The target is the enamine deaminase RidA (YjgF/YER057c/UK114 family) from Actinomycetota.

Target sequence: MSRESVDAPGCGHATPIPAASRIGPLLASSVVAPYDVGTREVPADAGEQVANVFRRAGLILAAADAGWADVLRITFFTTGPATRDAIDRVWTEHFPDPESRPARHTQLVTLPAGMEVQCEFLAVLPA

Starting nanobody, numbered sequentially along the chain: DVQLQASGGGSVQAGGSLRLSCVASQNSYEHDIVGWYRQVPGSQRERVALIFGEEVVSAGSVEGRFTISRDNAKNSIYLQMNNLKPEDSAVYYCRATDKKFYWGQGTQVTVSS

The two are predicted to dock like this:
């Protein structure tokens, strides 16, 4: 199996890491930051940051020819518990079937100034 | 099992246009990543264009020539193909992300020089 880097337009990193990496059916994202797509600007509103994280994750999935149904796990990194309601709202919009949702874990961490949320995800793609 | 059906294929001369359509399932959601792939015999399927929410991802080879769109009221997605080239000849498939290994029925596009 060879490892392939996935690049998603508008989701690039300043450091030498890809938007995601894939080996066979396994896809692992790098950090998904709350930037407005195509920029390095972080909106002040935590709800907009959560929306941006999901939007950028969707762009990465699309670039890998994957979909939300392929997502096995999403880990969120937040600076405080206040963002959970925003995460839950956007989460249920993307995963409305309670019998078919990814695993989820949220950790409290220190993030770069202005950021209240980041995520990373794992996906399993069809053979 | 029922698969999504792509339609609208056919034969055209180079420079011509075609419009493909595919009806998504009733449980398709706005954020589902859906769209079009194509396959030439003996090759792997390749991504043509995908849409989710307000975002679109297209292959570089079709940029500026193909436009994907979605009609949420009809649970349908469309692919407008303009300025067709012989290398666009392939079977075109639609895919909905809420089904593992689920491909829409293919529709043949043949572009003659």
């Amino acid at each position: 199996m060879s490892r392939e880097s996935v690049d998603a337009p508008g989701c690039g990193h300043a450091t030498p890491i890809p938007a995601a990496s894939r080996i066979g059916p396994l896809l692992a994202s790098s950090v998904v930051a709350p930037y407005d797509v195509g920029t390095r600007e972080v909106p002040a509103d935590a709800g907009e940051q959560v929306a941006n994280v999901f939007r950028r994750a969707g762009l990465i999935l699309a670039a890998a020819d994957a979909g939300w149904a392929d997502v096995l796990r999403i880990t969120f990194f937040t600076t405080g518990p206040a963002t959970r309601d925003a995460i839950d709202r956007v989460w249920t919009e993307h995963f409305p079937d309670p019998e078919s949702r990814p695993a989820r874990h949220t950790q409290l961490v220190t993030l770069p100034a202005g950021m209240e949320v980041q995520c990373e995800f794992l996906a399993v793609l069809p053979a | 099992d029922v698969q999504l059906q792509a339609s609208g294929g056919g034969s055209v001369q180079a420079g011509g246009s075609l419009r493909l359509s595919c009806v998504a399932s009733q449980n398709s959601y706005e954020h589902d990543i859906v769209g079009w792939y194509r396959q030439v015999p003996g090759s792997q399927r390749e991504r043509v264009a995908l849409i989710f929410g307000e975002e679109v991802v297209s292959a570089g080879s079709v940029e500026g020539r193909f436009t994907i769109s979605r009609d949420n009221a009809k649970n349908s997605i469309y692919l407008q193909m303009n300025n067709l080239k012989p290398e666009d000849s392939a079977v075109y498939y639609c895919r909905a992300t809420d089904k593992k290994f689920y491909w829409g029925q293919g529709t043949q596009v043949t572009v003659s020089s």

All structures and binding outcomes here are computational predictions, and none has been measured.

Q: What does T97I, in the binder's CDR3, do to the starting design?

A: It is predicted to be damaging. The substitution trades a hydroxyl for more hydrocarbon, but neither design docks reliably, so contacts cannot explain the result. The start remains the running best.

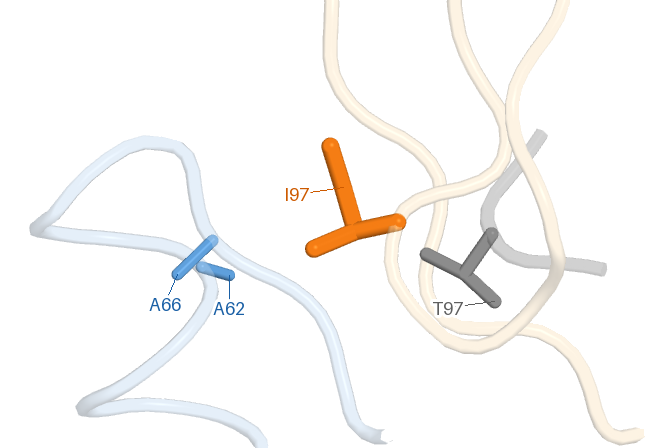
T97I near target Ala62 and Ala66, with the old side chain gray, the new one orange and target residues blue. Each close-up shows one of several predicted models, with close polar atoms joined by dashes; the text counts only contacts that most of the models share.

Q: How does L50W, in CDR2, fare?

A: This candidate is also predicted to be damaging. A large aromatic ring replaces leucine, and the binder still has no dependable placement.

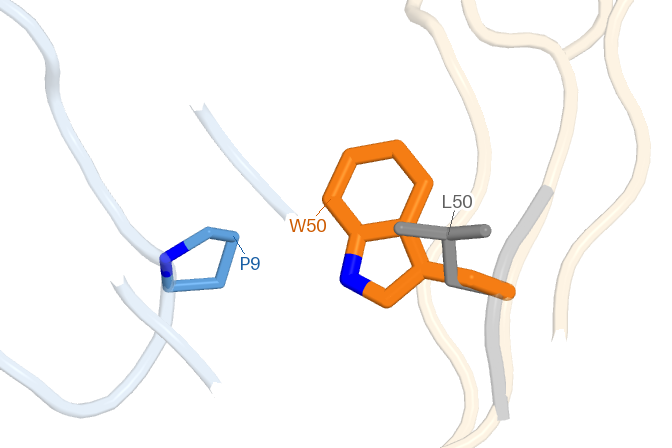
L50W beside target Pro9.

Q: What happens with H31L, in CDR1?

A: The substitution is predicted to be damaging. It swaps a polar ring for a hydrophobic branch, with no trustworthy pose to interpret before or after.

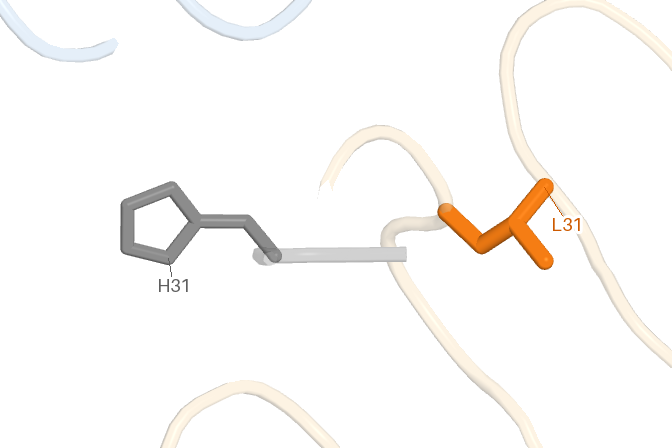
H31L, with no target residue close enough to draw.

Q: And H31S, at the same position?

A: Serine, too, is predicted to be damaging. This small, polar side chain leaves the docking uncertain, and the start stands.

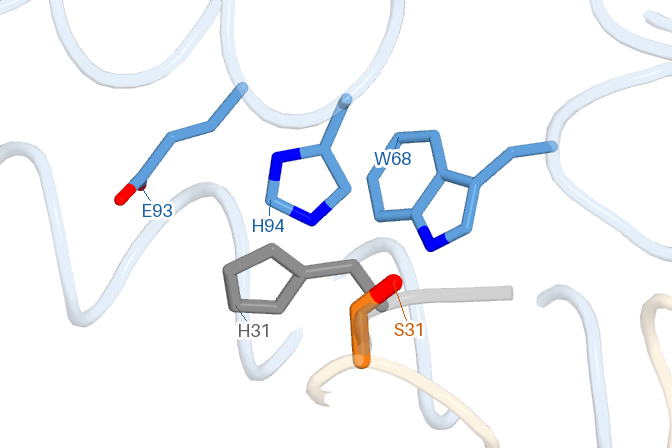
H31S with target Trp68, Glu93 and His94.

Q: What does F101H do in CDR3?

A: It is predicted to be strongly advantageous and becomes the running best. A well-defined pose appears, with binder His101 resting against target Ala66, Asp70 and Pro126 and hydrogen bonding to Asp70. Histidine keeps a flat ring while adding a donor that phenylalanine lacks, which probably suits the neighboring carboxylate.

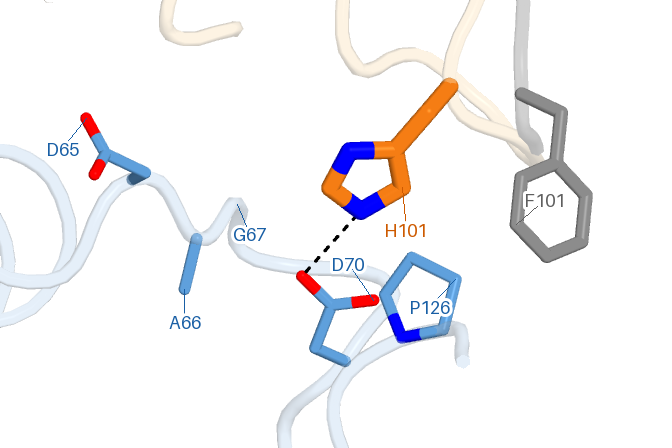
F101H with target Ala66, Asp70 and Pro126.

Q: With His101 carried forward, how does H31Y fare?

A: This candidate is predicted to be severely damaging. In the running best, binder His31 makes a backbone hydrogen bond to target Trp68, lies against target Glu93 and His94, and hydrogen bonds to the latter. With tyrosine the pose becomes unreliable, perhaps because the longer side chain cannot reproduce histidine's fit.

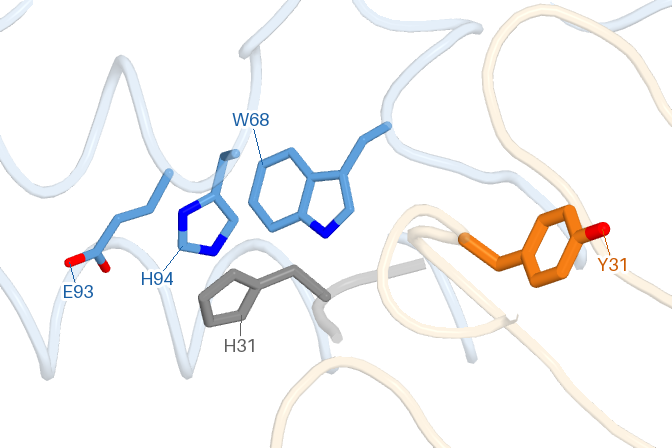
H31Y with target Trp68, Glu93 and His94.

Q: What about I33S, also in CDR1?

A: It is predicted to be highly damaging. Binder Ile33 nestles against target Leu61, Ala62 and Trp68, whereas the serine candidate has no clear placement. Serine is probably too small and polar to cover that hydrophobic patch.

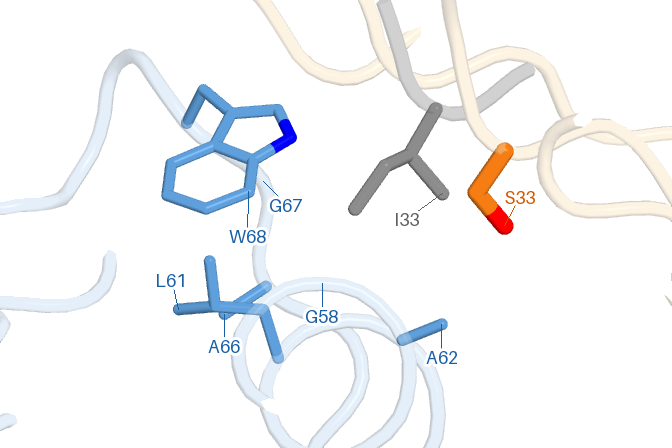
I33S with target Leu61, Ala62 and Trp68.

Q: What follows from E55R, a charge reversal in CDR2?

A: The reversal is predicted to be severely damaging. Binder Glu55 forms a salt bridge with target Arg55, and the substitution leaves no reliable pose. An attraction has likely become a repulsion between two positive charges.

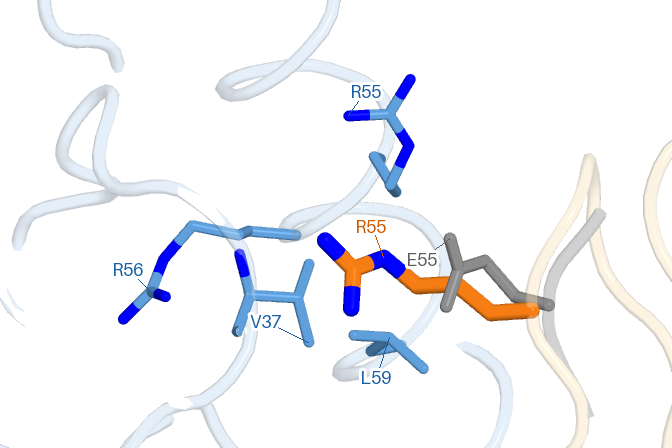
E55R with target Val37, Arg55, Arg56 and Leu59.

Q: How does Y29L, in CDR1, compare?

A: It is predicted to be strongly damaging. Binder Tyr29 has no consistent target partner, yet the docking becomes uncertain with leucine. The contacts do not explain this.

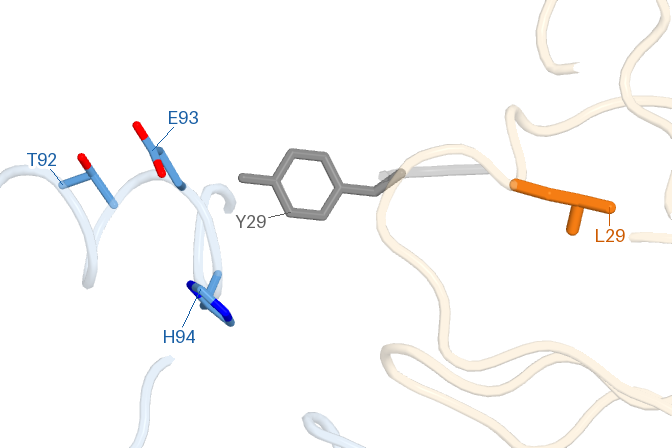
Y29L near target Thr92, Glu93 and His94.

Q: What does V57T do in CDR2?

A: This substitution is predicted to be highly damaging. Binder Val57 only grazes target Leu59 and Ala62, but the similarly sized threonine gives no dependable pose. A hydroxyl may be unwelcome by this nonpolar surface, though such light contact hardly accounts for so large an effect.

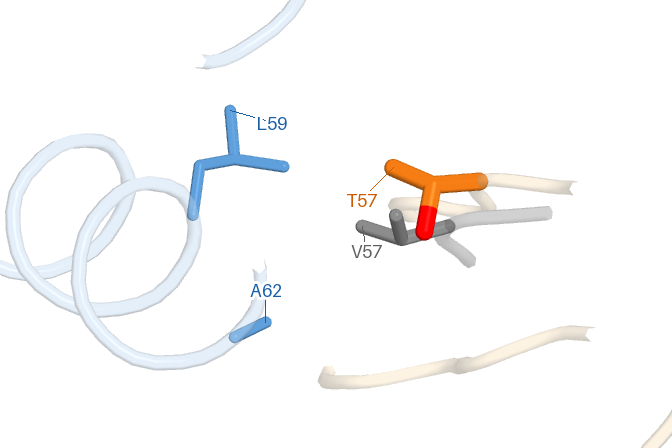
V57T with target Leu59 and Ala62.

Q: How does L50F fare in the same loop?

A: Phenylalanine is predicted to be severely damaging. Both side chains sit against target Ala62, so the contacts offer no clear cause. Together with the earlier tryptophan, it suggests that aromatic bulk fits poorly at binder position 50.

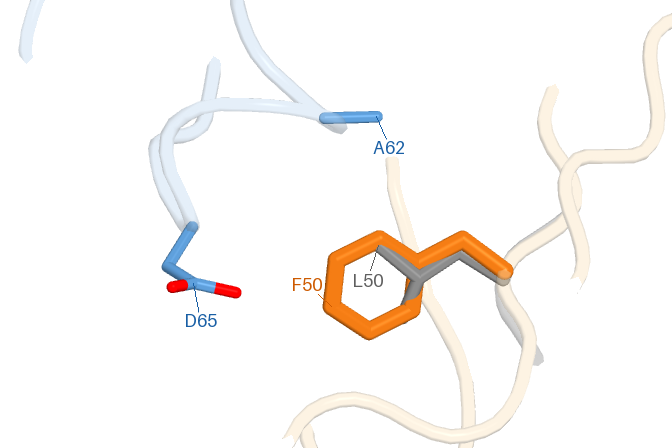
L50F with target Ala62 and Asp65.

Q: And F52M, also in CDR2?

A: It is predicted to be tolerated, with essentially no change, so the running best keeps Phe52. Methionine retains the ring's contacts with target Gly58 and Leu59 and adds target Arg55, while binder His101 loses target Ala66. A flexible hydrophobic chain can apparently stand in for the ring.

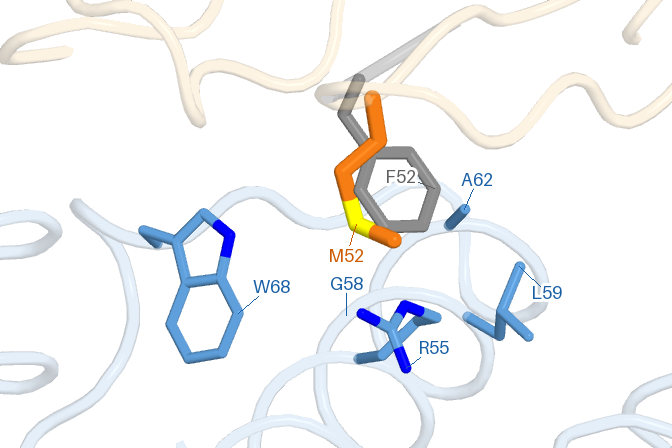
F52M with target Arg55, Gly58 and Leu59.

Q: What comes of Y29W + I33V + K99L, across CDR1 and CDR3?

A: The combination is predicted to be strongly damaging, and its placement is uncertain. It enlarges binder Tyr29, which has no steady partner, shortens binder Ile33 at the hydrophobic patch, and removes the salt bridge from binder Lys99 to target Asp97. This candidate alone cannot apportion the blame.

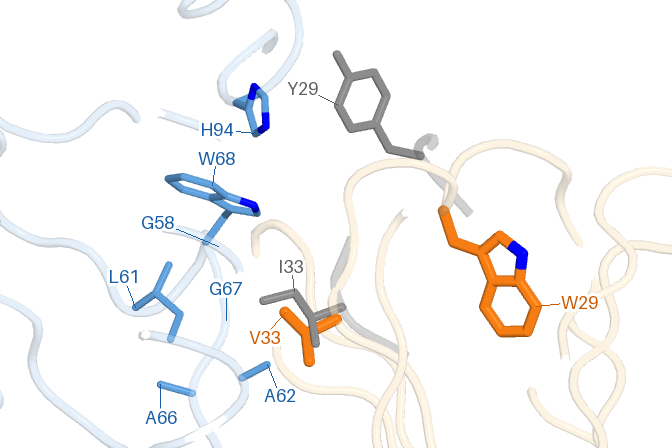
Y29W + I33V with target Leu61, Ala62, Trp68 and His94.

Q: What about H31S + F52Q + D98F, one in each CDR?

A: Together they are predicted to be damaging. Binder Ser31 keeps the backbone bond to target Trp68 and bonds to the backbone of target Glu93, but touches target His94 without a hydrogen bond. Binder Gln52 gives up target Leu59 and hydrogen bonds to Trp68, while binder Phe98 loses aspartate's faint contact with target Ala69. Elsewhere, binder Glu55 and Val57 gain packing and His101 loses some. New hydrogen bonds do not guarantee a gain, and no single substitution can be blamed.

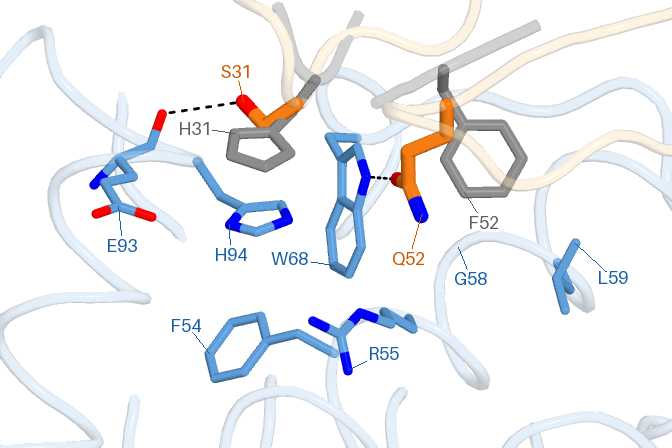
H31S + F52Q with target Gly58, Leu59, Trp68, Glu93 and His94.

Q: What does L50Q do in CDR2?

A: Glutamine is predicted to be severely damaging. Binder Leu50 rests on target Ala62, and with a polar amide there the pose is no longer reliable. Since both aromatics also fare badly, the position seems to prefer a medium-sized aliphatic side chain.

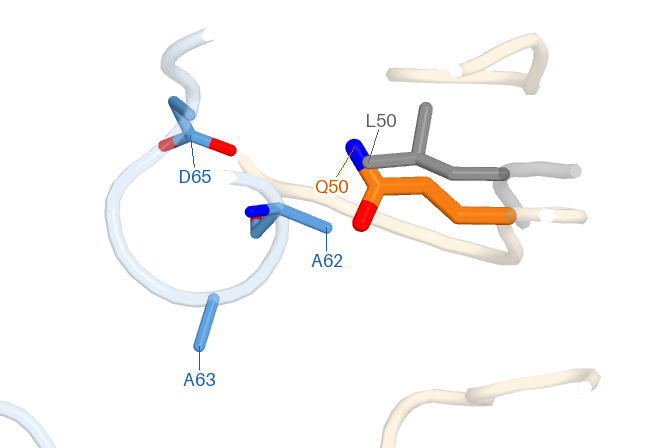
L50Q with target Ala62, Ala63 and Asp65.

Q: How does Y29H fare in CDR1?

A: It is predicted to be advantageous and joins His101 in the running best. Where tyrosine has no regular partner, binder His29 leans on target Glu93 and hydrogen bonds to its backbone. The smaller polar ring plausibly places a donor where the backbone can accept it.

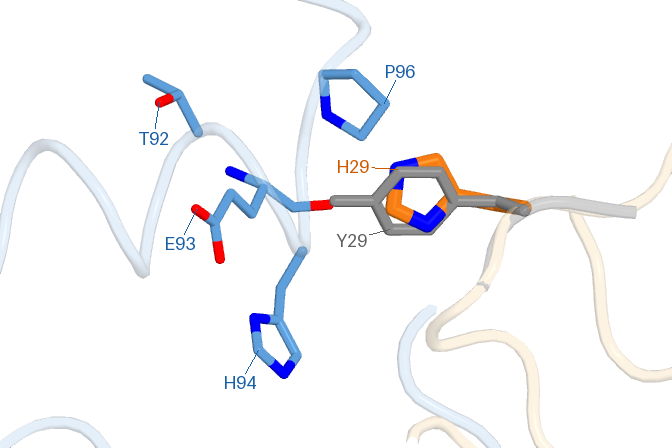
Y29H with target Thr92, Glu93, His94 and Pro96.

Q: What happens with V57F, in CDR2?

A: This candidate is predicted to be highly damaging. Valine just brushes target Leu59, whereas phenylalanine presses against target Pro9, Leu59, Ala62 and Ala63, and binder Arg47, Phe52 and Glu55 gain contacts too. However, binder His29 loses its bond to target Glu93, and binder His31 loses both its packing there and its bond to target His94. The ring may shift the binder, enlarging one part of the interface at the expense of another.

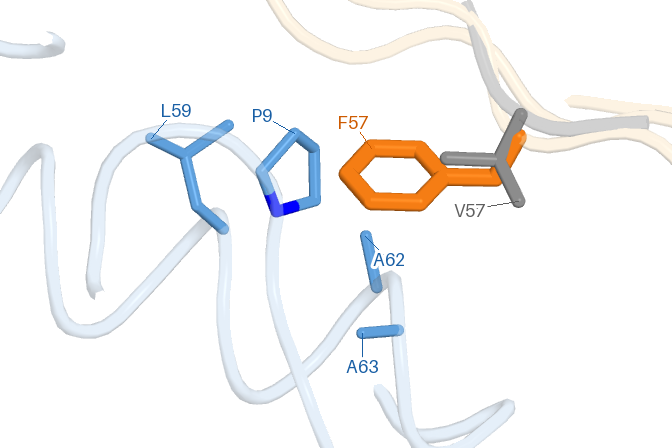
V57F with target Pro9, Leu59, Ala62 and Ala63.

Q: What comes of S28P + H29S + G53D, across CDR1 and CDR2?

A: The trio is predicted to be advantageous, and all three enter the running best. Binder Pro28, like the serine before it, has no steady contact. Binder Ser29 gives up histidine's hydrogen bond and only skims target Glu93, while binder Asp53 gains a light touch on target His94.

Elsewhere, binder Glu55 and Val57 settle against target Leu59 and Ala62, respectively, and binder Arg95 bonds to the backbone of target Ala66. Binder His31 loses its bond to target His94, and binder His101 its contact with Ala66. Adding proline and removing glycine both restrict a backbone, so altered loop shape may be responsible, but no substitution can be credited alone.

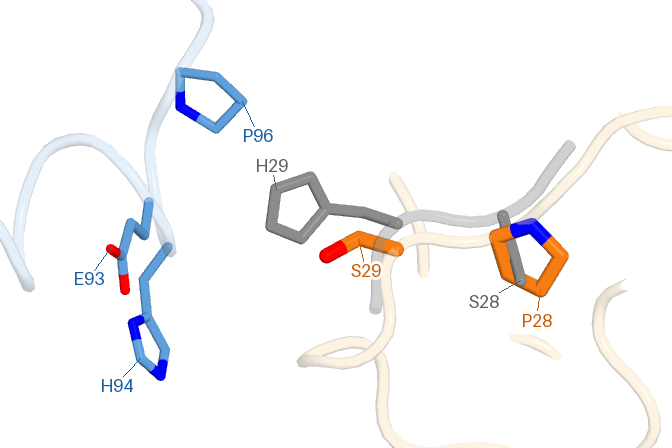
S28P + H29S near target Glu93, His94 and Pro96.

Q: What does K99L, in CDR3, do by itself?

A: It is predicted to be strongly damaging. Binder Lys99 pairs with target Asp97, whereas leucine finds no lasting partner, and binder Arg95 also loses its bond to target Ala66. The charge pair probably helps hold CDR3 in place, and its loss may have contributed to the earlier combination's result.

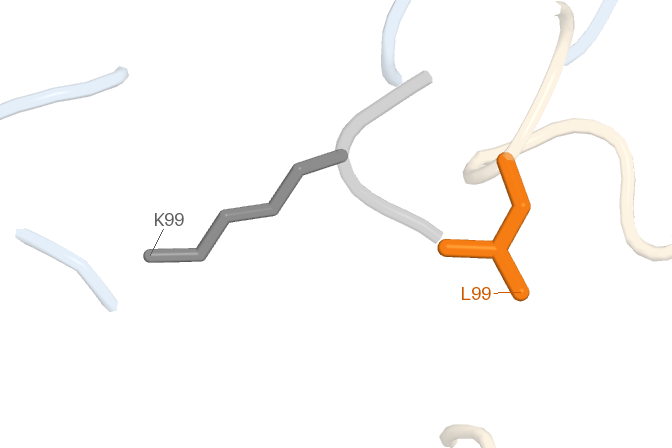
K99L, with no target residue near enough to show.

The overall best design carries S28P + Y29S + G53D + F101H, has a confidently modelled interface and is predicted to bind far better than the start: DVQLQASGGGSVQAGGSLRLSCVASQNPSEHDIVGWYRQVPGSQRERVALIFDEEVVSAGSVEGRFTISRDNAKNSIYLQMNNLKPEDSAVYYCRATDKKHYWGQGTQVTVSS

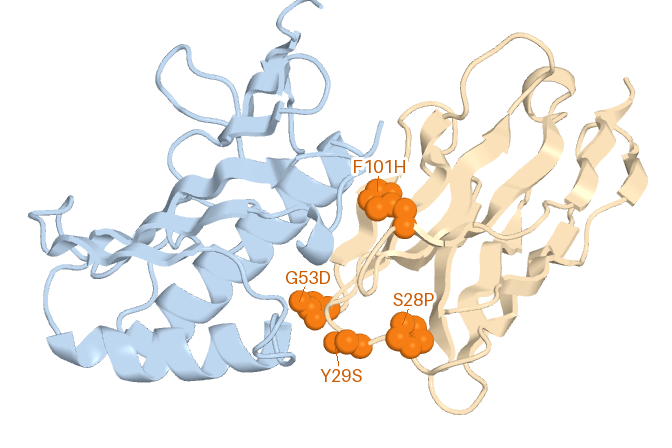
The whole final complex, with the target pale blue, the binder pale orange and side chains that differ from the start as orange spheres.

Q: What does this target want from a binder?

A: The predictions favor a hydrophobic center with polar anchors around it. Binder Ile33, Leu50, Phe52 and Val57 cover the helical surface formed by target Gly58, Leu59, Leu61, Ala62 and Trp68. Binder positions 33, 50 and 57 do best with their original aliphatic side chains, while 52 accepts methionine too.

Around that center, the models favor histidine at binder position 101 to hydrogen bond with target Asp70, an acid at 55 facing target Arg55, a base at 99 facing target Asp97, and histidine at 31 against target Glu93 and His94. Binder framework residues Tyr37 and Arg47, along with Arg95 in CDR3, engage target Asp65 and nearby backbone, though no candidate varies them. At the binder's edge, Pro28, Ser29 and Asp53 are favored as a set.

The predictions argue against breaking the charge pairs at binder positions 55 and 99, replacing His31, putting leucine at 29, adding polarity at 33, 50 or 57, and placing aromatic rings at 50 or 57, even when a ring makes more contacts.